Substitutions in an antibody Fv directed at a virion structural protein

The antibody covered a surface of a virion structural protein made mostly of loops, bordered by strands and a little helix. Exposed backbone lay there among hydrophobic and charged side chains. Nothing was tested at the bench: all structures and effects on binding were a model's predictions.

Target sequence: MATRPNIKLLKGVDNNVYALLNAQTGYPAVTVGAALRIQNKGGPDVYIQEGLASIEVNGGTTLTTNKQACTKSDAVGVIATCINNTIINVEVI

Starting heavy chain (HC) and light chain (LC) variable domains: VH: QVQLVQSGAEVKKPGASVKVSCKASGYTLHDITVHWVRQAPGQGLEWMGWIRTSMGLTNFAQIFQGRVTLTRDTSISTAYMDLNRLKSDDTAVYYCARWYYSPGVRTYQIESVWGAGTTVTVSS VL: DIQMTQSPSSLSASVGDRVTITCQASQDVEKLFNWYQQQPGKAPKLLIYDASKLLTGVPSRFSGSGSGTDFTFTISSLQPEDIGTYYCQQLDEYDTFGGGTKLEIK

Folding the sequences together gives this model.
Amino acid sequence: MATRPNIKLLKGVDNNVYALLNAQTGYPAVTVGAALRIQNKGGPDVYIQEGLASIEVNGGTTLTTNKQACTKSDAVGVIATCINNTIINVEVI
Amino acid sequence: QVQLVQSGAEVKKPGASVKVSCKASGYTLHDITVHWVRQAPGQGLEWMGWIRTSMGLTNFAQIFQGRVTLTRDTSISTAYMDLNRLKSDDTAVYYCARWYYSPGVRTYQIESVWGAGTTVTVSS
Amino acid sequence: DIQMTQSPSSLSASVGDRVTITCQASQDVEKLFNWYQQQPGKAPKLLIYDASKLLTGVPSRFSGSGSGTDFTFTISSLQPEDIGTYYCQQLDEYDTFGGGTKLEIK
């Protein structure tokens, strides 16, 4: 169960997940490298990759609707990309 | 400085195809989103689609679905727009552009870089 | 598809006037909304992003407001160099432009 509001992902760009979490006012700062559980709450597919580099052709983890994945506890960043605007839920684990 | 340099003017007959190129100067095209916008004479701006150059992901306006193909060759920092089955009302200036923004804490300066445009004339 | 209704289609005003242009989206686009200026013979230029944020280097007489479906662009004191056509754009589903507002100086 999510304890933070959903995050909006903008289509066609690299969405920095830690930065978007830390933009949520009224919630504790999330340290870069904290392990995350990420769930796609919208219809469009979400592509997720650890690091700060853009996702390449056939790269990243694809999250279809309601699917989730966890990041490792030492990622220097997490990039999310999508074809259409969508929402994800992210929790620190 | 980042510039987008477009290919030269084209004159085509109805039913033909056109391929417009957009070369990034001063940057690699690898990690950006290139938009294509056209403007018919005396008319407003019409968004055609975008391509994310790293993944090759594309999105198109519904009216261009099936007629527009967007591609890129990152080795030469060039994006391409192909429009087929040309009609006379496809006569327009075709722009490539970069605009990138992210809501939230991202403090990136929003880019607004446009090519000078490519005039495509479709006449019998 | 999201339809964009931009008003007025043309407008004539005097130097120093306050100019107001509006756009309405057919569905809620939150703040995914830009305003552009296009001067004759030139490519468009971004002025306002995220509905209300002024791009660096754009004079402070330009402003934007709104969220959801109704958006307003204002020039607080019109200058001669502000002549041109202004476009709104939503960036939620597709990246649709409004029909434009041609601004002329009396």
């Amino acid at each position: 169960m999510a304890t933070r509001p959903n995050i909006k992902l903008l289509k066609g760009v690299d969405n920095n997940v830690y930065a978007l979490l830390n933009a949520q006012t009224g919630y504790p700062a999330v340290t870069v490298g904290a392990a995350l559980r990420i769930q796609n709450k919208g219809g469009p597919d979400v592509y997720i990759q650890e690091g700060l580099a853009s996702i390449e052709v056939n790269g990243g983890t694809t999250l279809t609707t309601n699917k989730q994945a966890c990041t490792k506890s030492d990622a220097v960043g997490v990039i999310a990309t999508c074809i259409n605007n969508t929402i994800i839920n992210v929790e620190v684990i | 400085q980042v510039q987008l340099v477009q290919s030269g003017a084209e004159v085509k007959k109805p039913g033909a195809s056109v391929k417009v190129s957009c070369k990034a100067s001063g940057y690699t095209l690898h990690d950006i989103t290139v938009h294509w916008v056209r403007q018919a004479p005396g008319q407003g701006l019409e968004w055609m689609g975008w391509i994310r150059t790293s993944m090759g992901l594309t999105n198109f306006a519904q009216i261009f679905q099936g007629r527009v193909t967007l591609t890129r060759d990152t080795s030469i920092s060039t994006a391409y727009m192909d429009l087929n089955r040309l009609k006379s009302d496809d006569t327009a200036v075709y722009y490539c552009a970069r605009w990138y923004y992210s809501p939230g804490v991202r403090t990136y300066q929003i880019e607004s870089v446009w090519g000078a445009g490519t005039t495509v004339t479709v006449s019998s | 598809d999201i339809q964009m209704t931009q008003s007025p289609s043309s407008l004539s005003a005097s130097v120093g006037d306050r100019v107001t242009i509006t756009c309405q989206a057919s569905q809620d686009v939150e703040k995914l909304f830009n305003w552009y200026q296009q001067q004759p013979g030139k490519a468009p230029k971004l002025l306002i992003y995220d509905a209300s944020k002024l791009l660096t280097g754009v004079p402070s007489r330009f402003s934007g407001s709104g969220s959801g479906t109704d958006f307003t662009f204002t020039i607080s004191s019109l200058q001669p160099e502000d002549i041109g056509t202004y476009y709104c754009q939503q960036l939620d589903e597709y990246d649709t432009f409004g029909g434009g507002t041609k601004l002329e100086i009396k």

Numbering ran sequentially along each chain, following no antibody scheme. Binder residues are marked HC or LC, and unmarked residues belong to the target. Each round was compared with the parent sequence, the best design up to that point, and substitutions were carried forward only when they improved on it.

Round 1 combined HC V105N, LC L91F and LC D95N. HC Val105 had grazed Ala19, the LC Leu91 backbone had hydrogen-bonded to Lys11 and Asn85, and LC Asp95 had formed a salt bridge with Lys11. This form was predicted to perform worse than the parent sequence. It could not be placed reliably on the target. Removing the charge opposite Lys11 was a plausible cause, though untested alone.

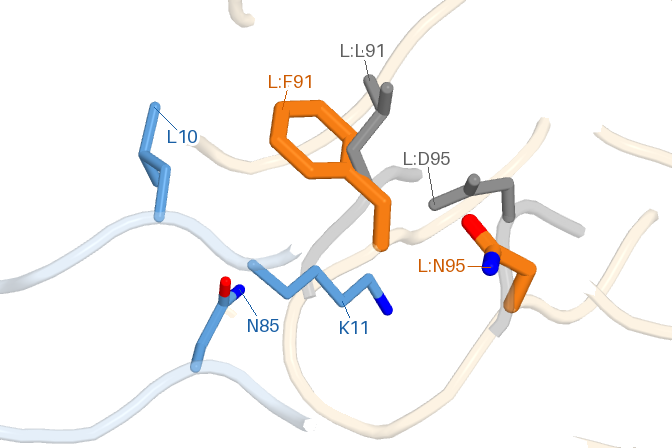
LC L91F and LC D95N near Leu10, Lys11 and Asn85, with old side chains gray, new ones orange and target residues blue. In every panel, a dashed line is a polar contact in that particular model; some don't hold up in repeat predictions, and the text doesn't count them.

Round 2 made LC L91P alone, at the leucine whose backbone bonded to Lys11 and Asn85. The computed binding call was a large loss. No dependable pose emerged. Proline restricts the backbone and lacks an amide hydrogen, so it probably disturbed this stretch of CDR-L3.

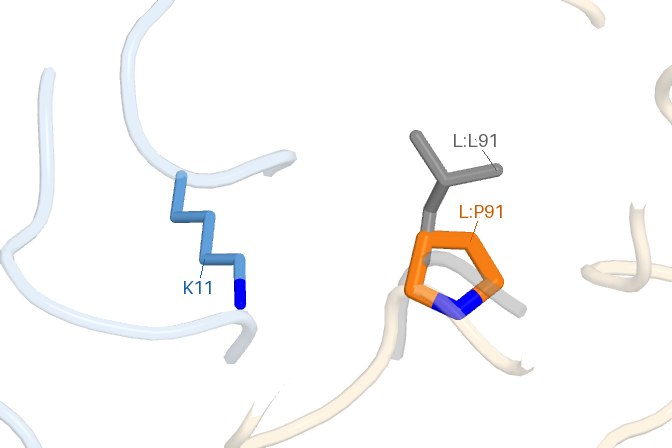
LC L91P beside Lys11.

Round 3 introduced HC R52K in CDR-H2. The arginine had rested against Val13, paired with Asp14 and hydrogen-bonded to target Ser54. The substitution left the predicted hold on the target tighter, and it entered the parent sequence. Lysine kept the salt bridge and the Val13 contact, gave up the serine bond and settled against Gly12 and Thr81. Its slimmer tip may have fitted more closely while preserving the charge.

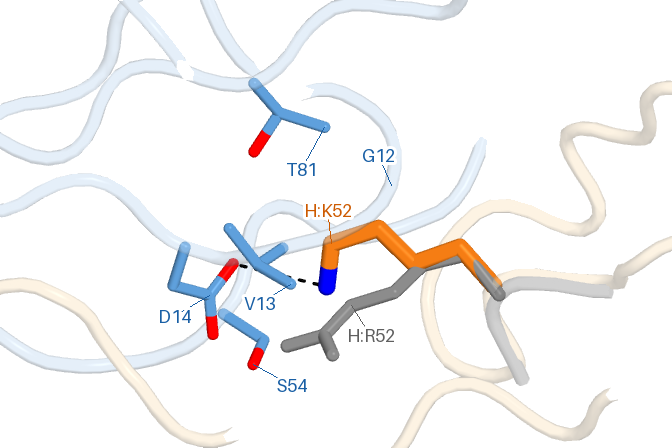
HC R52K with target Gly12, Val13, Asp14, Ser54 and Thr81.

Round 4 combined HC S54G, HC I110S and LC Y94G. HC Ser54 had hydrogen-bonded to the backbones of Ile55 and Val57, HC Ile110 had no persistent contact, and the LC Tyr94 backbone had bonded to Lys11. Together they had a roughly neutral influence on modelled binding. HC Gly54 lost its bonds, but LC Gly94 kept the backbone link. New hydrogen bonds from HC Asn59 to Ile83 and Asn84 may have offset the loss.

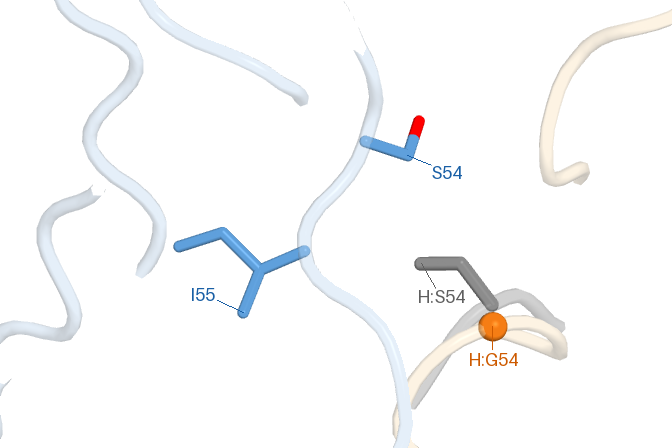
HC S54G beside target Ser54 and Ile55.

Round 5 brought together HC S54K, HC S102K and LC Y94R. The HC serines had bonded to target backbone, the first at Ile55 and Val57 and the second at Asp14, while LC Tyr94 had bonded to Lys11. In the computational screen, the set was predicted to weaken binding greatly. The pose was uncertain. Long cationic side chains might have crowded these close approaches or repelled Lys11, but their effects could not be separated.

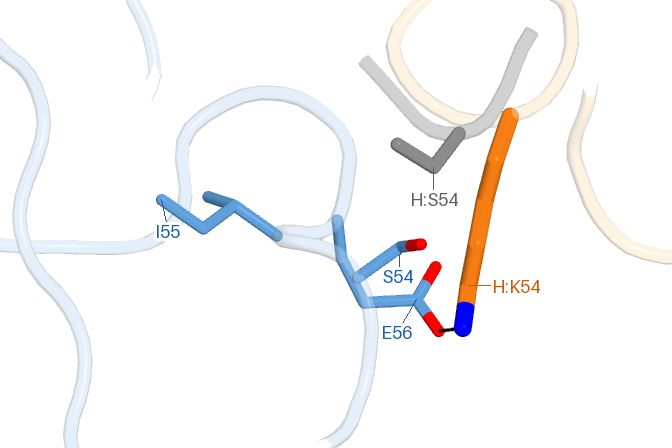
HC S54K near target Ser54, Ile55 and Glu56.

Round 6 concerned HC S54N alone, again at the serine linked to Ile55 and Val57. It tended to worsen predicted binding. Asparagine kept the Ile55 bond and pressed against target Ser54, but the backbone pairing with Val57 disappeared. The larger side chain probably held the two backbones apart.

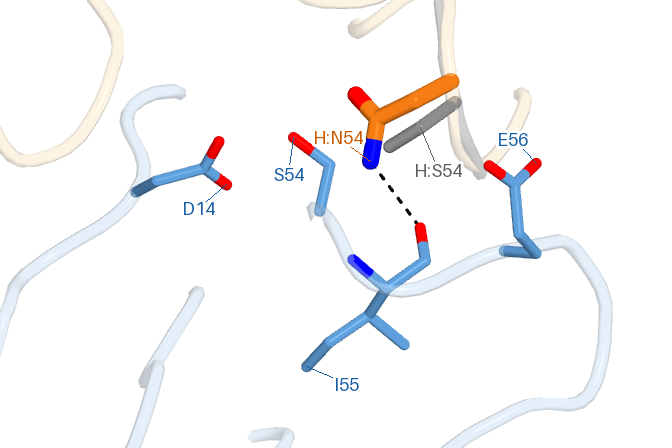
HC S54N with target Asp14, Ser54, Ile55 and Glu56.

Round 7 combined HC Y100H, HC Y108W and LC L32I. Both tyrosines had lain against Leu10, HC Tyr100 also against Val13, and LC Leu32 had brushed Leu10 and Asn85. This form performed worse than the parent sequence in the model. Tryptophan extended to Asn15 and Leu20, but histidine made no lasting contact and isoleucine only skimmed Lys8 and Asn85. Losing the tyrosine over Leu10 and Val13 may have outweighed the added reach.

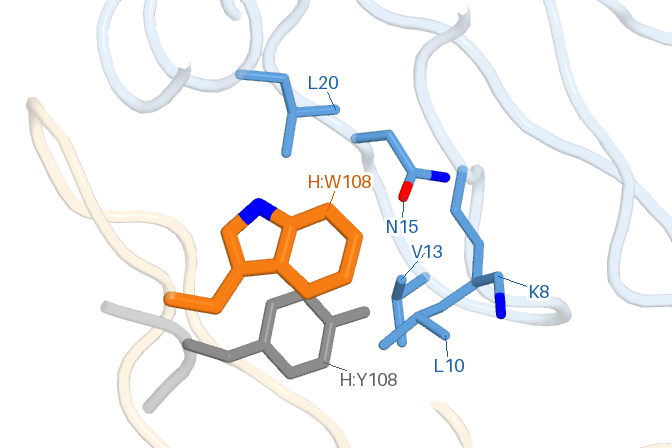
HC Y108W among Lys8, Leu10, Val13, Asn15 and Leu20.

Round 8 made HC D31G, HC N59D and LC E30I. HC Asp31 had hydrogen-bonded to target Ser54, HC Asn59 had leaned on Ile83, and LC Glu30 had paired with Lys8. The predicted call was a large loss of binding. No trustworthy pose was obtained. Removing polar partners and placing a charge against hydrophobic Ile83 could each have contributed.

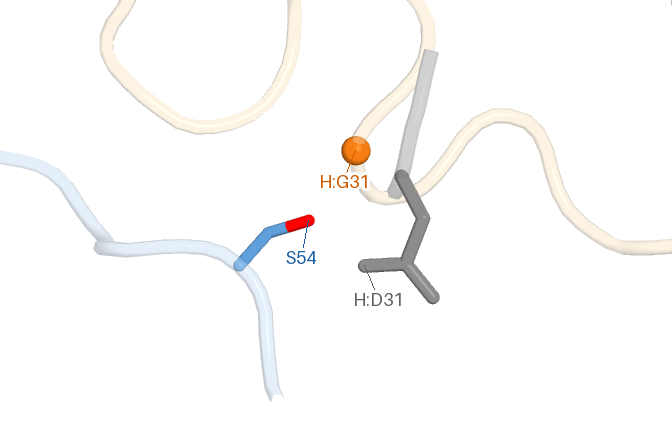
HC D31G beside target Ser54.

Round 9 combined HC W50F, LC L91Y and LC E93D. HC Trp50 had covered Gly12 and Ile83, LC Leu91 had bonded through its backbone to Lys11 and Asn85, and LC Glu93 had no stable partner. The set left the computed hold much tighter and was carried forward. Phenylalanine added contact with Lys11, tyrosine met Leu10 while keeping the backbone bonds, and aspartate hydrogen-bonded to Asn84. Nearby, LC Asp92 gained a salt bridge with Lys8, and the LC Tyr94 backbone bonded to Asn84. CDR-L3 seemed to have seated more fully, although no single substitution could be credited.

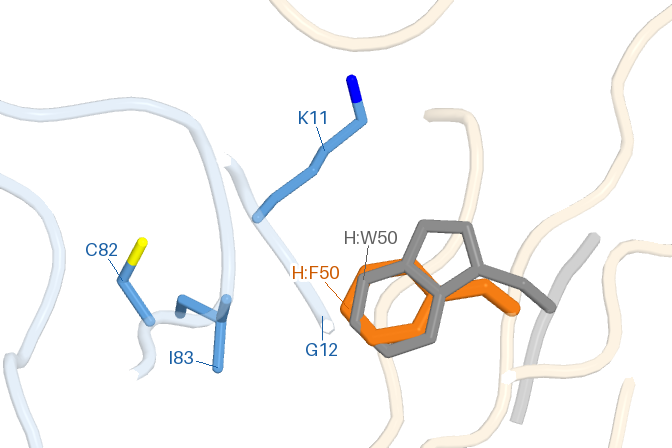
HC W50F with Lys11, Gly12, Cys82 and Ile83.

Round 10 joined HC D31G, HC S54G and HC G104P. HC Asp31 had bonded to target Ser54 and HC Ser54 to Ile55 and Val57, whereas HC Gly104 had no regular contact. The combination was predicted to disfavor binding. Both new glycines lost those hydrogen bonds, and proline only grazed Asn16 and Ala19. Since HC S54G had been tolerated in round 4, the cost may have been cumulative or have come from the other substitutions.

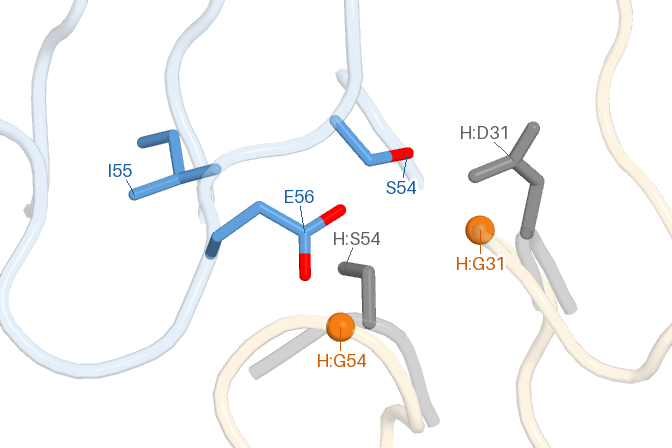
HC S54G and HC D31G near target Ser54, Ile55 and Glu56.

Round 11 introduced HC P103T in CDR-H3, where the proline had lightly touched Asp14. The screen predicted essentially unchanged binding. Threonine found no steady partner, while HC Tyr108 came against Leu10. Position 103 apparently contributed little in this parent sequence.

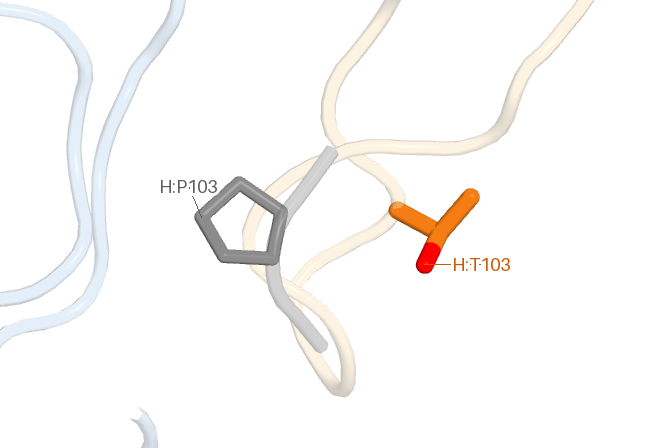
HC P103T, with the old binder laid onto the new pose and no target residue close enough to draw.

Round 12 paired HC T33S with HC V105Y. The threonine had hydrogen-bonded to the Gly12 backbone, and the valine had just reached Ala19. The pair tended to improve modelled binding and joined the parent sequence. Serine kept the bond and nestled against Gly12. Tyrosine spread over Leu10 and Leu20 and formed a backbone bond with Asn16, while HC Tyr101 met Val13. Better coverage of the hydrophobic patch and a closer fit at Gly12 were both plausible reasons.

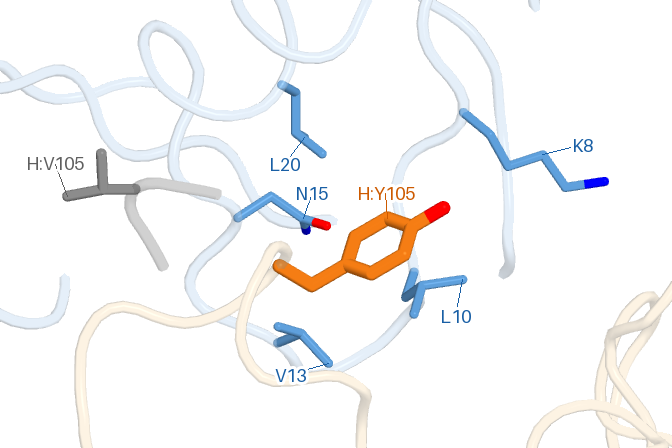
HC V105Y near Lys8, Leu10, Val13, Asn15 and Leu20, with the old binder laid onto the new pose.

Round 13 made LC S52T and LC Y94G. The serine had no sustained contact, and the tyrosine had bonded through its backbone to Lys11 and Asn84. This form was computed to perform on a par with the parent sequence. Threonine remained uninvolved and glycine kept both bonds, suggesting that the ring at LC position 94 was dispensable.

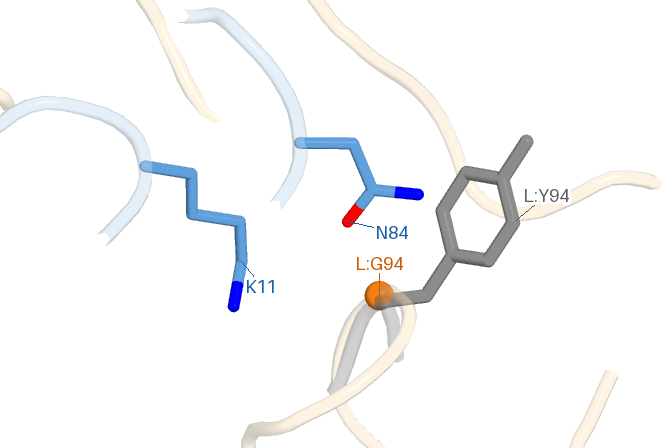
LC Y94G with Lys11 and Asn84.

Round 14 combined HC S54T, HC G104D and LC L32A. HC Ser54 had bonded to Ile55 and Val57, HC Gly104 had brushed Ala19 and Leu20, and LC Leu32 had rested on Leu10. The model's binding call was a loss. Threonine preserved the serine's bonds, but alanine no longer reached Leu10, aspartate only skimmed Ala19, and HC Tyr105 lost its bond to Asn16. The damage probably lay around the hydrophobic patch.

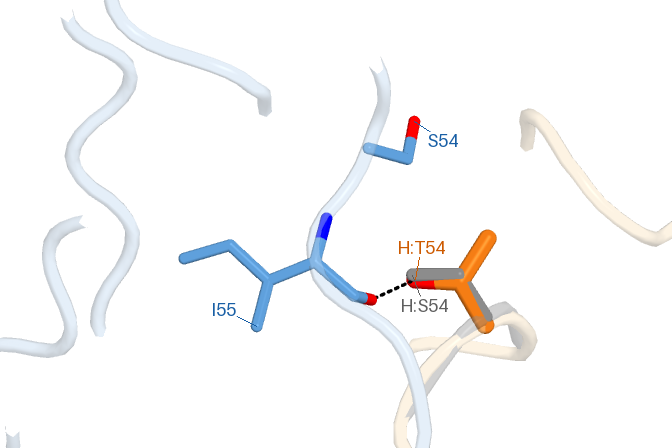
HC S54T beside target Ser54 and Ile55.

Round 15 introduced HC L29F in CDR-H1, at a leucine without lasting target contact. It left the predicted hold about as it was. Phenylalanine likewise stayed out of the interface, which probably explained the result.

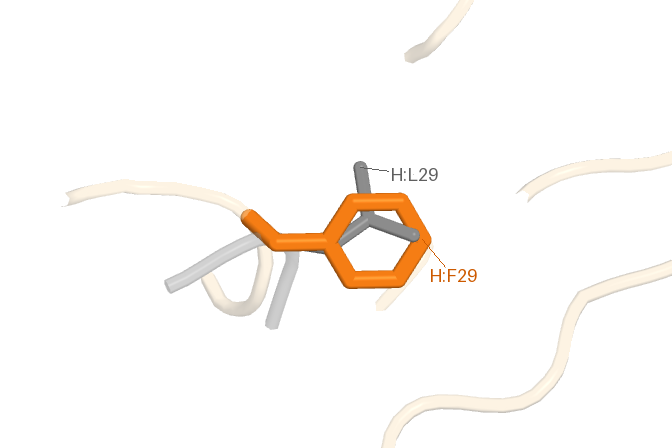
HC L29F, with no target residue close enough to draw.

Round 16 combined HC S33W, HC T107K and LC D93E. HC Ser33 had fitted against Gly12 and bonded to its backbone, HC Thr107 had grazed Asn16, and LC Asp93 had bonded to Asn84. The set strongly disfavored binding in the model. The pose shifted, the Gly12 and Asn84 side-chain hydrogen bonds were lost, and lysine found no partner. Tryptophan lay against Gly12 and Thr81, while HC Phe50 and HC Lys52 left Gly12. Its bulk may have wedged that site open.

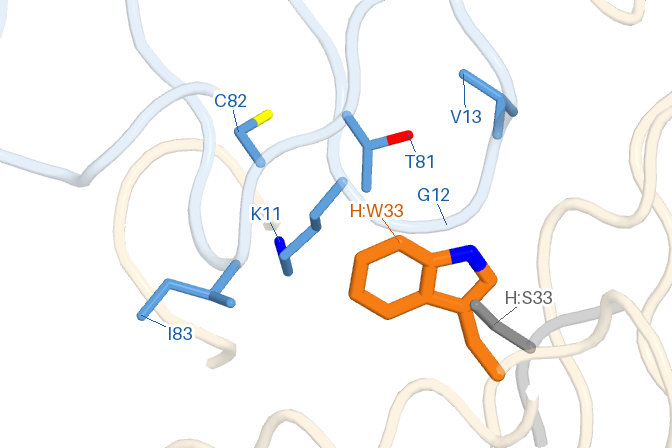
HC S33W among Lys11, Gly12, Val13, Thr81, Cys82 and Ile83.

Round 17 made LC Y91G alone. The tyrosine had lain against Leu10, with its backbone bonded to Lys11 and Asn85. The screen predicted weaker binding. Glycine kept the backbone bonds but lost Leu10. HC Tyr105 also released Leu10 and Asn16, and HC Tyr101 left Val13. The LC ring therefore seemed both to cover the target and to support CDR-H3.

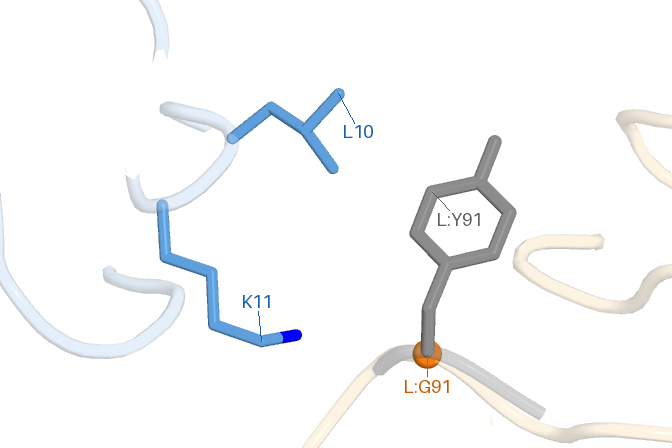
LC Y91G with Leu10 and Lys11.

Round 18 concerned HC F50Y, HC L57I and LC Y94A. HC Phe50 had contacted Lys11, Gly12 and Ile83, HC Leu57 had spanned Tyr47 and Ile83, and the LC Tyr94 backbone had bonded to Lys11 and Asn84. These tended to worsen predicted binding greatly. Tyrosine exchanged packing against Ile83 for a hydrogen bond to its backbone, and HC Asn59 lost Ile83 altogether. Isoleucine lost Tyr47, and alanine lost Asn84. Because glycine had been tolerated at LC position 94, disruption around Ile83 and Tyr47 seemed the likelier cause.

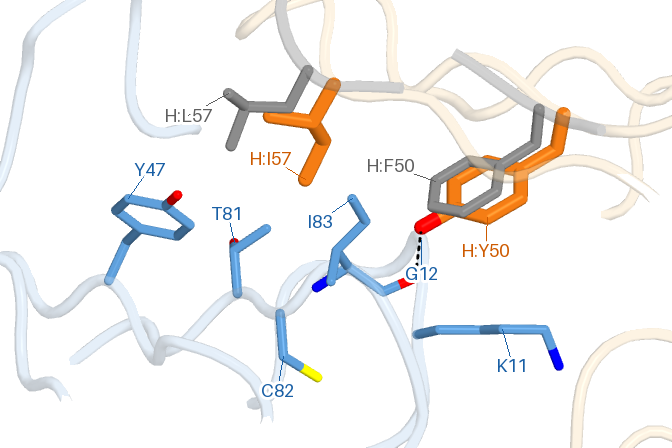
HC F50Y and HC L57I with Lys11, Gly12, Tyr47, Thr81, Cys82 and Ile83.

The best design was that of round 12, carrying HC T33S, W50F, R52K and V105Y with LC L91Y and E93D. It had a confidently modelled interface and was predicted to bind far better than the starting antibody.

Final sequences: VH: QVQLVQSGAEVKKPGASVKVSCKASGYTLHDISVHWVRQAPGQGLEWMGFIKTSMGLTNFAQIFQGRVTLTRDTSISTAYMDLNRLKSDDTAVYYCARWYYSPGYRTYQIESVWGAGTTVTVSS VL: DIQMTQSPSSLSASVGDRVTITCQASQDVEKLFNWYQQQPGKAPKLLIYDASKLLTGVPSRFSGSGSGTDFTFTISSLQPEDIGTYYCQQYDDYDTFGGGTKLEIK

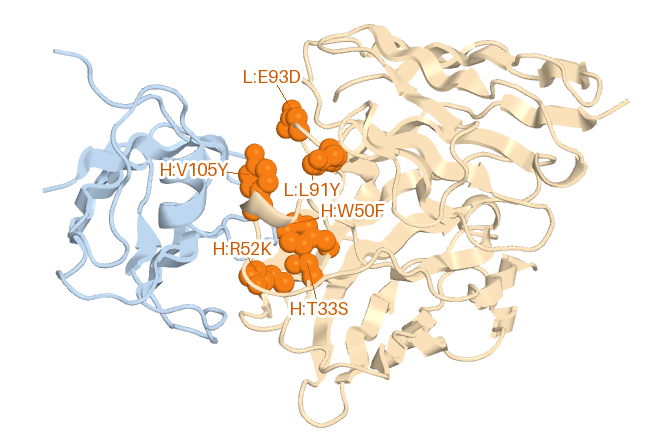
The final complex, with the target pale blue, the binder pale orange and side chains that differ from the start as orange spheres.

The predictions favored a close fit around Gly12, with a small hydroxyl side chain at HC 33, phenylalanine at HC 50 and lysine at HC 52 opposite Asp14. They favored covering Leu10, Val13 and Leu20 with tyrosines at LC 91, HC 101 and HC 105, assisted by LC Leu32, and keeping HC Met55 and HC Leu57 against Tyr47. Serine suited HC 54, where the backbones met. The best design also faced Lys8 and Lys11 with acidic residues at LC 30, 92 and 95, and Asn84 with LC Asp93, while LC 94 worked through its backbone.

The clearest things to avoid, according to the model, were proline or glycine at LC 91 and asparagine at HC 54. Evidence from combined substitutions also argued against bulk at HC 33, an added hydroxyl at HC 50, less hydrophobic cover on Leu10, and removal of the acids facing the target's lysines.